# Editing a helical minibinder against a nuclear transport factor 2 family protein

The target, a nuclear transport factor 2 family protein from a Chloroflexota bacterium: MAPLEIDPPTAARAFADAYFNLLRRGADGSLVLSRDHWRLEEATRDTFRFSAREEDAPDLEVRLDDVERLVWDRLPRQQVRSQIRFVLVSGDLWTFSGAVDESALPDRAVAP

The starting minibinder, 78 residues long: SMEEDLESLADLQDMVADFFREAGAAGDEKTLKSLRKVAKQLKDIADELLKKYPGSKEAVKLVKQYNKEFDAETKPYQ

Structure prediction before any mutation:
Amino acid sequence: MAPLEIDPPTAARAFADAYFNLLRRGADGSLVLSRDHWRLEEATRDTFRFSAREEDAPDLEVRLDDVERLVWDRLPRQQVRSQIRFVLVSGDLWTFSGAVDESALPDRAVAP
Amino acid sequence: SMEEDLESLADLQDMVADFFREAGAAGDEKTLKSLRKVAKQLKDIADELLKKYPGSKEAVKLVKQYNKEFDAETKPYQ
Repeated sequence: MAPLEIDPPTAARAFADAYFNLLRRGADGSLVLSRDHWRLEEATRDTFRFSAREEDAPDLEVRLDDVERLVWDRLPRQQVRSQIRFVLVSGDLWTFSGAVDESALPDRAVAP
Repeated sequence: SMEEDLESLADLQDMVADFFREAGAAGDEKTLKSLRKVAKQLKDIADELLKKYPGSKEAVKLVKQYNKEFDAETKPYQ
């Protein structure tokens, strides 16, 4: 399965009502693993806002102006689970993984 | 729930293994160094999961299986 570039409305539908893991990679190659989980609460033209499941974890906001592209990819060991990657213009990478709503995703790559 | 925690562990392991393969293919030793630290954190998360469900033979079986698969997938880069 090749990674698939998707648009923000598609990504918003794919997040569904589920909590996702998050792994961040900085432009310098550093990785930060979070033990917390986030659910998409609101998607507007300008932002995605996530609420944390854990009470002591901060909510998250991703400004779409900061996003170069969004990529959906299936996880190799778990055929029913996927990752949604936010490739940021800064060079940072935010990878969410969890139970996506695959009915929201196209069957094939978005044409360039 | 235990099922959700197990699925979360497996998802994290898959994400990290994918990063290992990408960094390994690129020869990106800086990222590999960071990934090795993250791999240790995943072992801690797995241990904590087993402590949370101490009577569960299913959790022991699945965590052991997941760790074995993760170790095998990342061994070339660790």

The site spans several target strands, which present Asn21, Leu23, Leu31, Leu33, Thr95 and Ser97, and a loop bearing Leu75, Pro76, Arg77, Gln78 and Arg81. The binder's first helix meets both regions, its second runs past target Leu31 and Leu33, and its third reaches target Arg77.

All structures here are computed, and all effects on binding are predicted from them rather than measured. Each trial starts from the running best, and its edits carry forward only if they improve on it.

## Trial 1: T31I and Q41F

Here T31I and Q41F together lower predicted binding. In helix 2, Thr31 hydrogen-bonds to the backbone of target Gly29, whereas isoleucine has no hydroxyl and only grazes the surface. Phe41 adds packing against target Leu33 and Arg35, but binder Ser34 loses its hydrogen bond to the target backbone. The added packing may not repay the lost polar contacts.

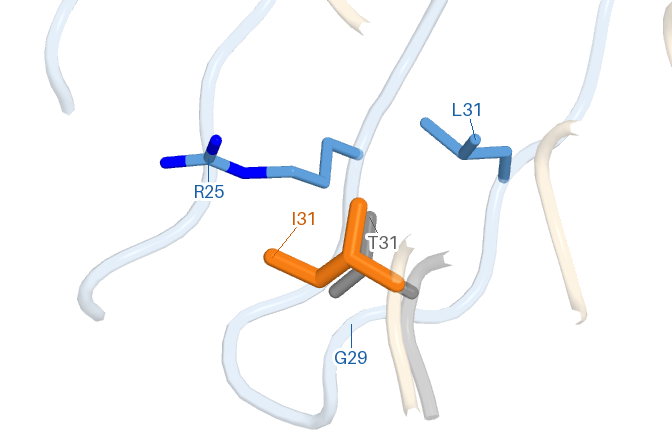
T31I beside target Arg25, Gly29 and Leu31, with the old side chain gray, the new one orange and target residues blue. Dashes in these pictures mark polar contacts in a single prediction; the description keeps to bonds found in a majority of the models.

## Trial 2: D11E

D11E likely makes a poorer binder than the running best, by prediction. Asp11 in helix 1 forms a salt bridge with target Arg81 and a hydrogen bond with Gln78. The longer glutamate keeps the bridge but bonds to target Asn21 and Ser97 instead, while binder Ser8 and Gln13 lose hydrogen bonds. The extra reach seems to disturb its neighbors.

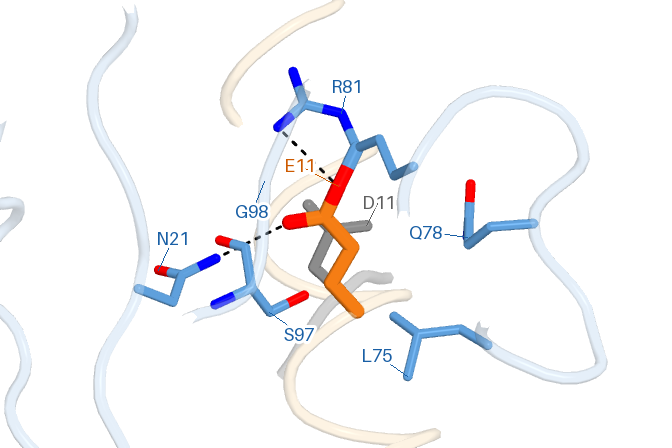
D11E with target Asn21, Leu75, Gln78, Arg81 and Ser97.

## Trial 3: D14N, F70M and E73M

In the D14N, F70M and E73M mutant, predicted binding is roughly preserved. Asn14 in helix 1 replaces a salt bridge to target Arg77 with a hydrogen bond. In helix 3, Met73 gains packing against that arginine, while position 70 still has no lasting target contact. Gains and losses may cancel, and the edits are not kept.

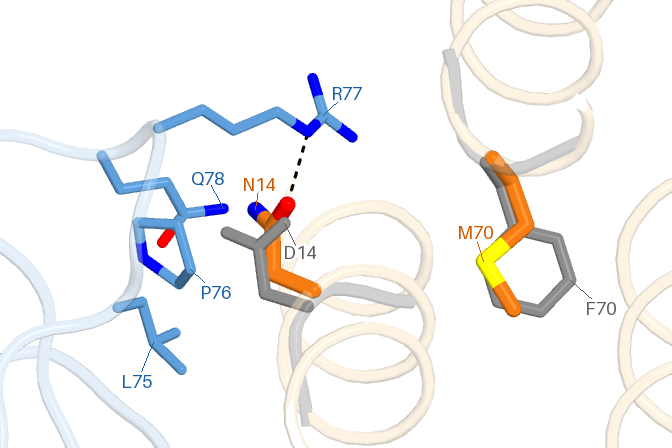
D14N and F70M, shown with target Leu75, Pro76, Arg77 and Gln78.

## Trial 4: E7D, S8T and A10H

Here E7D, S8T and A10H keep modelled binding about steady. Along helix 1, the shorter Asp7 lets go of target Arg81, Thr8 keeps a hydrogen bond to target His37 but no longer bonds to Asn21, and His10 gains one to target Arg77. Either the lost contacts matter little or the new ones compensate.

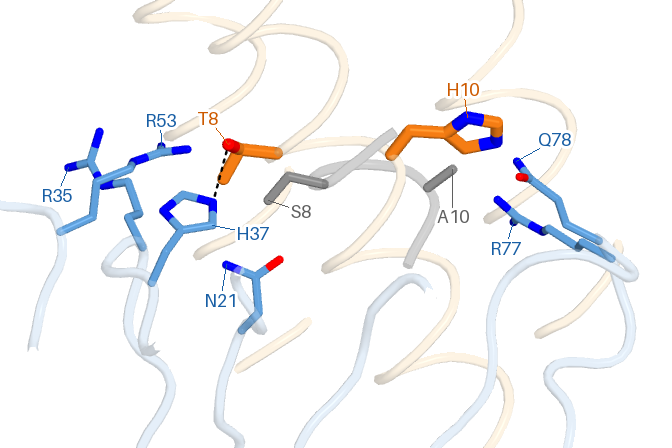
S8T and A10H with target Asn21, His37, Arg77 and Gln78.

## Trial 5: D18G and E69N

With D18G and E69N, the design is expected to bind more poorly than the running best. Glycine removes a negative charge near target Asp73, but also gives up Asp18's hydrogen bond to target Gln83, and it generally destabilizes helices. In helix 3, Asn69 cannot keep the salt bridge to target Arg77. Either edit could be responsible.

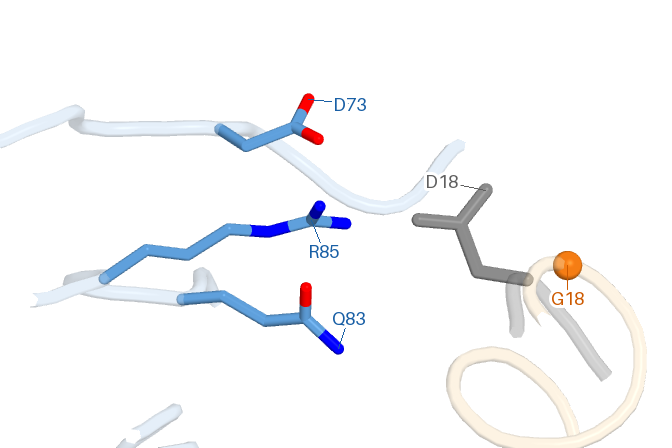
D18G with target Asp73, Gln83 and Arg85.

## Trial 6: A10G and D14Q

In the A10G and D14Q mutant, computed binding is diminished. Gly10 gains a backbone hydrogen bond to target Arg77, but Gln14 only brushes the loop where aspartate lay against target Leu75 and Pro76 and paired with Arg77. That looser fit and a more flexible helix are both plausible costs.

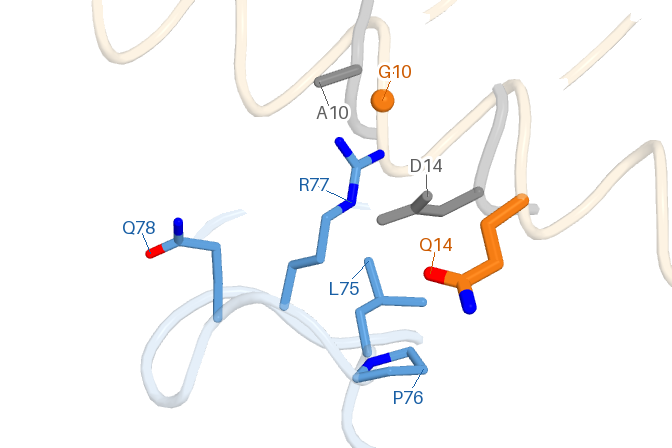
D14Q and A10G with target Leu75, Pro76, Arg77 and Gln78.

## Trial 7: S34A

Here S34A lowers predicted binding. Ser34 in helix 2 hydrogen-bonds to the backbone of target Leu31, while alanine merely rests against that residue. Because this lone edit removes only a hydroxyl, it suggests that position 34 benefits from a polar group able to reach the target backbone.

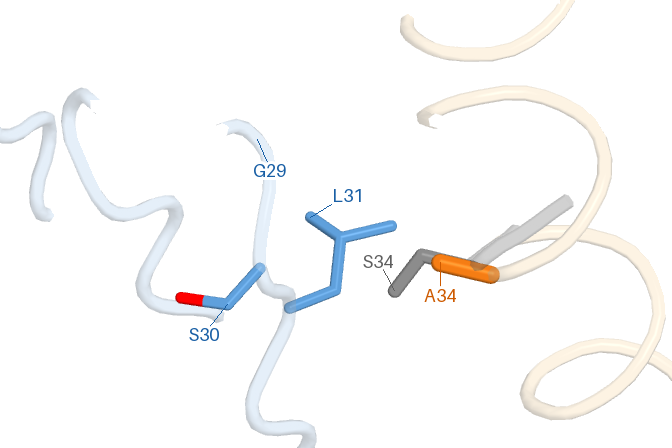
S34A with target Gly29, Ser30 and Leu31.

## Trial 8: L12P and I45N

L12P and I45N are predicted to give a poorer binder than the running best. Pro12 still touches target Asn21 and Leu33, but binder Ser8, a turn away, loses its hydrogen bonds to Asn21. Proline lacks an amide hydrogen and may distort helix 1. In helix 2, Asn45 also gives up isoleucine's packing against target Arg35.

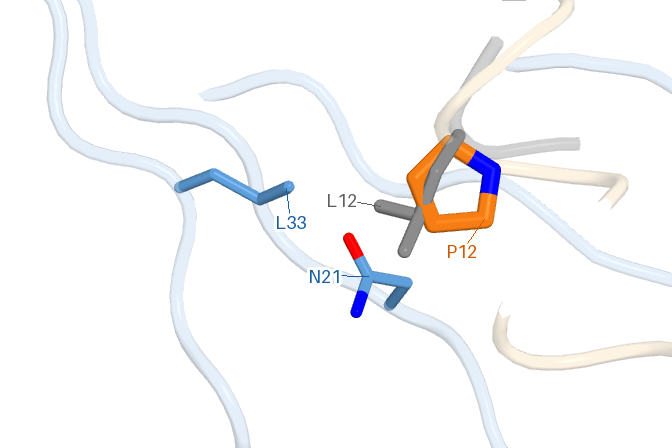
L12P with target Asn21 and Leu33.

## Trial 9: D14M and Y66D

The D14M and Y66D mutant shows diminished binding in the model. Met14 lies against target Arg77 and Gln78 without aspartate's salt bridge, and binder Asp11 loses its hold on target Leu75 and Gln78. Tyr66 in helix 3 hardly meets the target, so any cost of replacing it may arise within the binder's own fold.

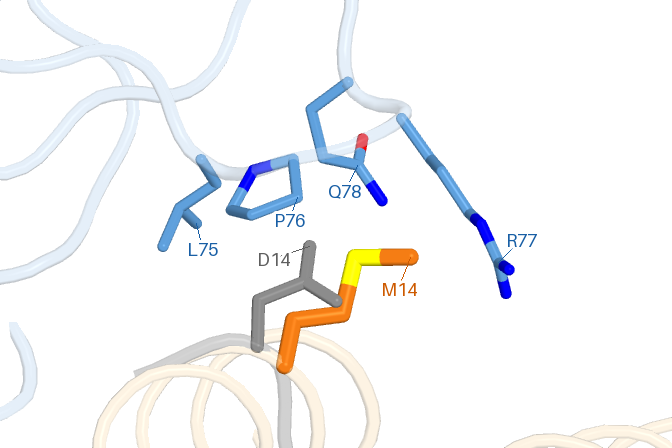
D14M with target Leu75, Pro76, Arg77 and Gln78.

## Trial 10: F19W, E69M and E73K

Here F19W, E69M and E73K sharply lower predicted binding. The complex cannot be modelled reliably, so there are no new contacts to explain the drop. Beforehand, Phe19 in helix 1 sits among target Leu23, Arg25, Leu31 and Leu93, where tryptophan may be too large. The helix 3 edits also remove acidic partners for target Arg77.

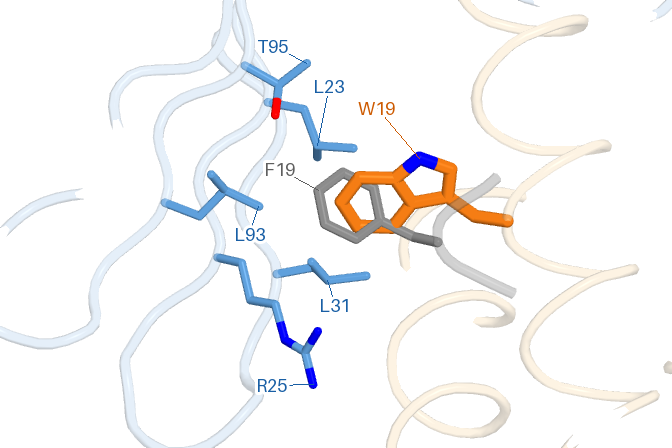
F19W with target Leu23, Arg25, Leu31, Leu93 and Thr95.

## Trial 11: E7R

With E7R, predicted binding is about on par with the running best, still the starting design. Arg7 stays against target Arg81, although a salt bridge becomes a meeting of like charges. Together with trial 4, this suggests that the bridge contributes little.

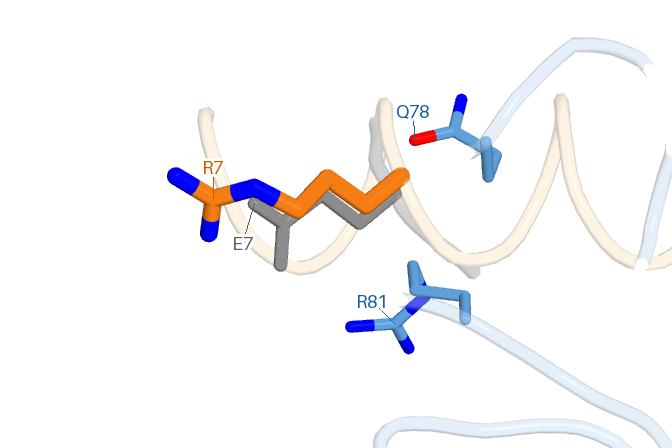
E7R with target Gln78 and Arg81.

## Trial 12: L12Q, F19H and K30R

In the L12Q, F19H and K30R mutant, predicted binding is enhanced. Gln12 keeps leucine's packing against target Asn21 and Leu33 and adds a hydrogen bond to Asn21. The smaller His19 retains only target Leu23 as a partner. Arg30 in helix 2 adds a hydrogen bond to the backbone of target Asp28, which lysine only touched.

Nearby, binder Ser34 shifts its hydrogen bond to the backbone of target Gly29, and binder Gln41 gains one to that of target Leu33. The new polar contacts may outweigh the losses, though no edit can be singled out. All three carry forward.

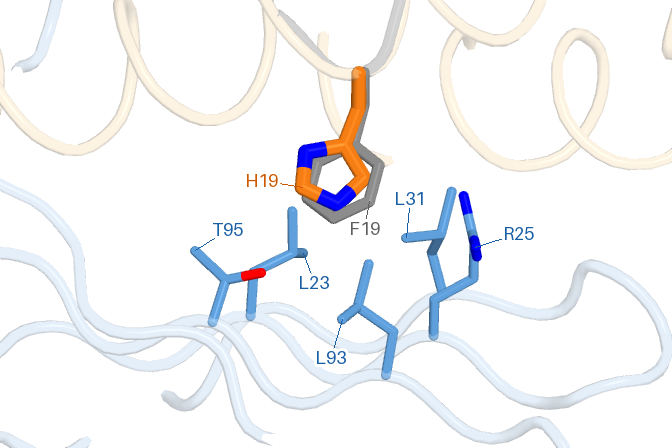
F19H with target Leu23, Arg25, Leu31, Leu93 and Thr95.

## Trial 13: L35E

Here L35E greatly lowers computed binding. Both the old and the new side chain in helix 2 lie against target Leu31, so the contact persists while its chemistry changes. Pressing a carboxylate against leucine probably strips away water without supplying a polar partner. Binder Gln12 also loses its hydrogen bond to target Asn21.

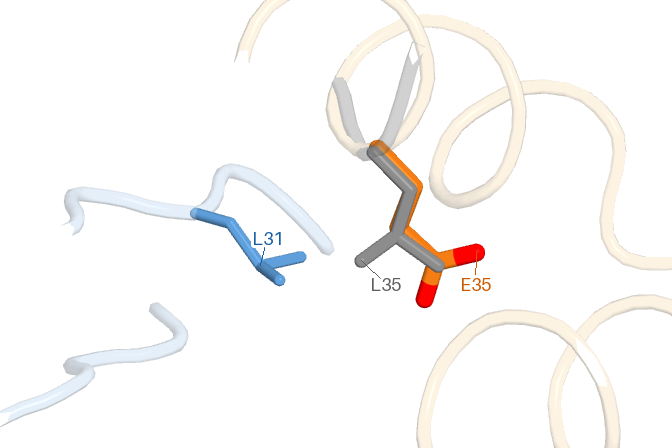
L35E with target Leu31.

## Trial 14: A10R and S34N

A10R and S34N are expected to make a better binder than the running best. Like serine, Asn34 hydrogen-bonds to the backbone of target Gly29 and touches Leu31. Arg10 finds no lasting partner, and binder Met15 gains packing against target Asn21. These small changes do not clearly explain the gain. Both edits carry forward.

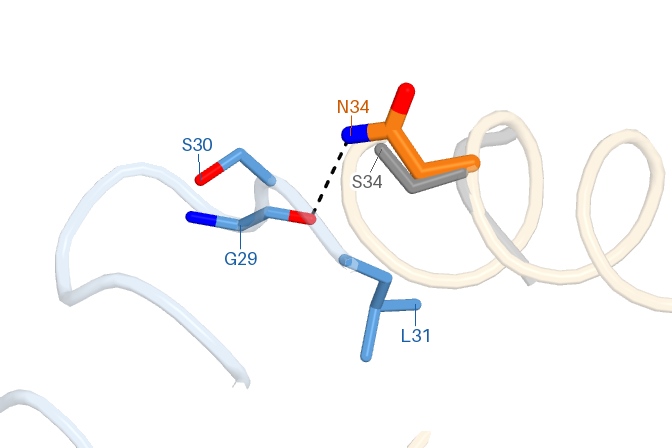
S34N with target Gly29, Ser30 and Leu31.

## Trial 15: E7Q and E73D

The E7Q and E73D mutant has enhanced binding in the model. Gln7 trades the salt bridge with target Arg81 for packing against it and a hydrogen bond to target Gln78. Binder Glu73 has by now formed a salt bridge with target Arg77, which the shorter aspartate keeps. Binder Arg10, Asp11 and Asp14 all gain packing against the same loop, suggesting a closer fit. Both edits are kept.

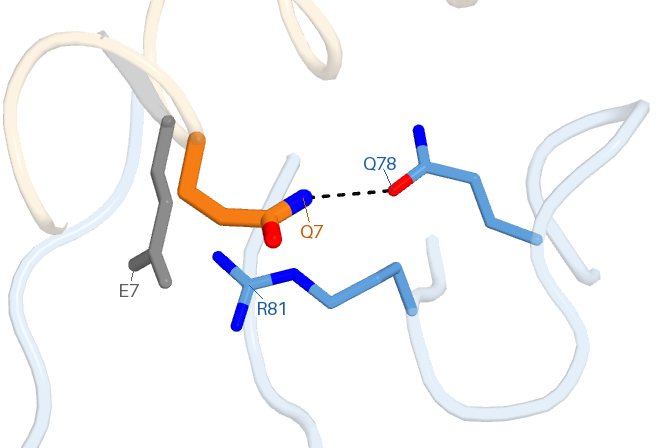
E7Q with target Gln78 and Arg81.

## Trial 16: Q7E and N34S

Here Q7E and N34S, which restore starting residues, lower predicted binding. Ser34 keeps the hydrogen bond to target Gly29, but Glu7 loses the one to target Gln78 and scarcely reaches Arg81. Binder Arg10 and Asp11 lose contacts with Gln78 too. The contacts point toward position 7, although the edits are not tested separately.

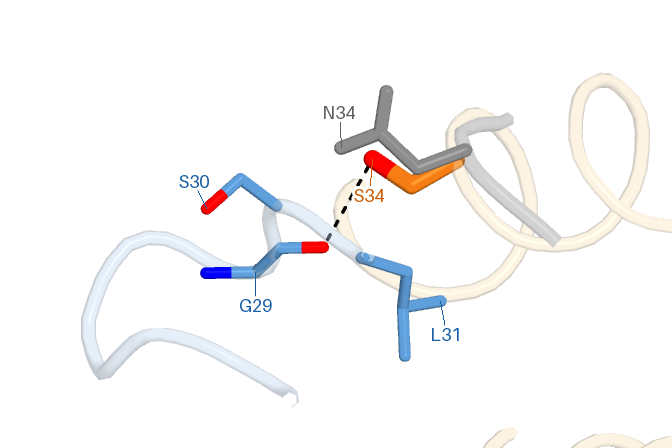
N34S with target Gly29, Ser30 and Leu31.

## Trial 17: D14N

D14N alone is predicted to give a better binder than the running best, and is kept. At this stage Asp14 hydrogen-bonds to target Gln78 and has no salt bridge with Arg77. Asparagine preserves the packing against target Leu75 and Pro76, and its amide donates a hydrogen bond to the Pro76 backbone, which a carboxylate cannot do. Binder His19 also gains a hydrogen bond to target Thr95.

Trial 3 includes the same edit without a net gain, but there it has companions and costs a salt bridge. Its value appears to depend on context.

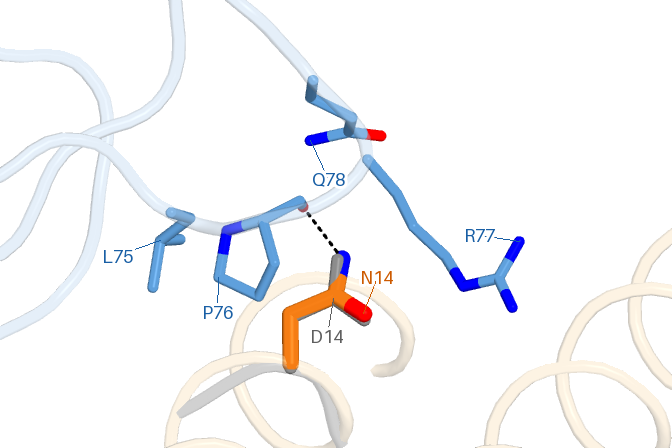
D14N with target Leu75, Pro76, Arg77 and Gln78.

## E7Q, A10R, L12Q, D14N, F19H, K30R, S34N and E73D together

The best design overall: SMEEDLQSLRDQQNMVADHFREAGAAGDERTLKNLRKVAKQLKDIADELLKKYPGSKEAVKLVKQYNKEFDADTKPYQ

It is predicted to bind far better than the starting design, and its interface is modelled with confidence.

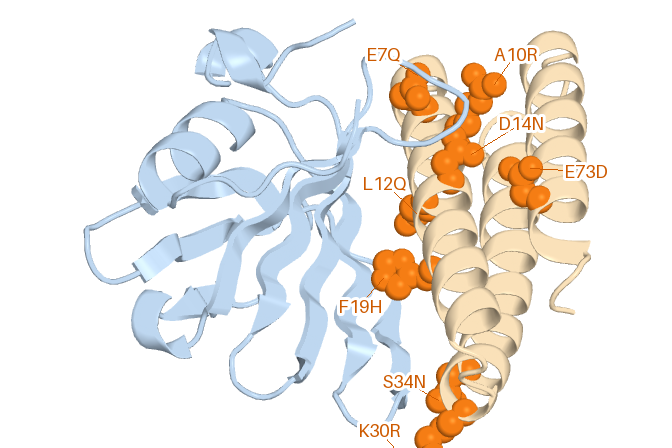
The final complex, with the target pale blue, the binder pale orange and side chains that differ from the start as orange spheres.

Along the target's Leu75 to Arg81 loop, the predictions favor polar side chains of suitable length. Binder Asp11 pairs with target Arg81 and does better than glutamate. Position 14 suits asparagine or aspartate, while designs with the longer glutamine or methionine fare worse, albeit alongside other edits. Position 7 tolerates either charge, with glutamine in the best design, and binder Asp73 supplies an acidic partner for target Arg77.

Over the strands, the favored design keeps a hydrophobic center: binder Met15 against target Leu23, Leu35 against target Leu31, and Val38 and Leu42 against target Leu33. Of these, only position 35 is tested. Around them, binder Ser8, Gln12 and His19 hydrogen-bond to the target, and binder Arg30, Asn34 and Gln41 bond to its backbone.

The predictions argue most directly against a negative charge at binder position 35, a longer acid at 11 and the loss of hydrogen bonding at 34. Combined edits also counsel caution with glycine or proline in helix 1, and with enlarging position 19 while removing the acids of helix 3.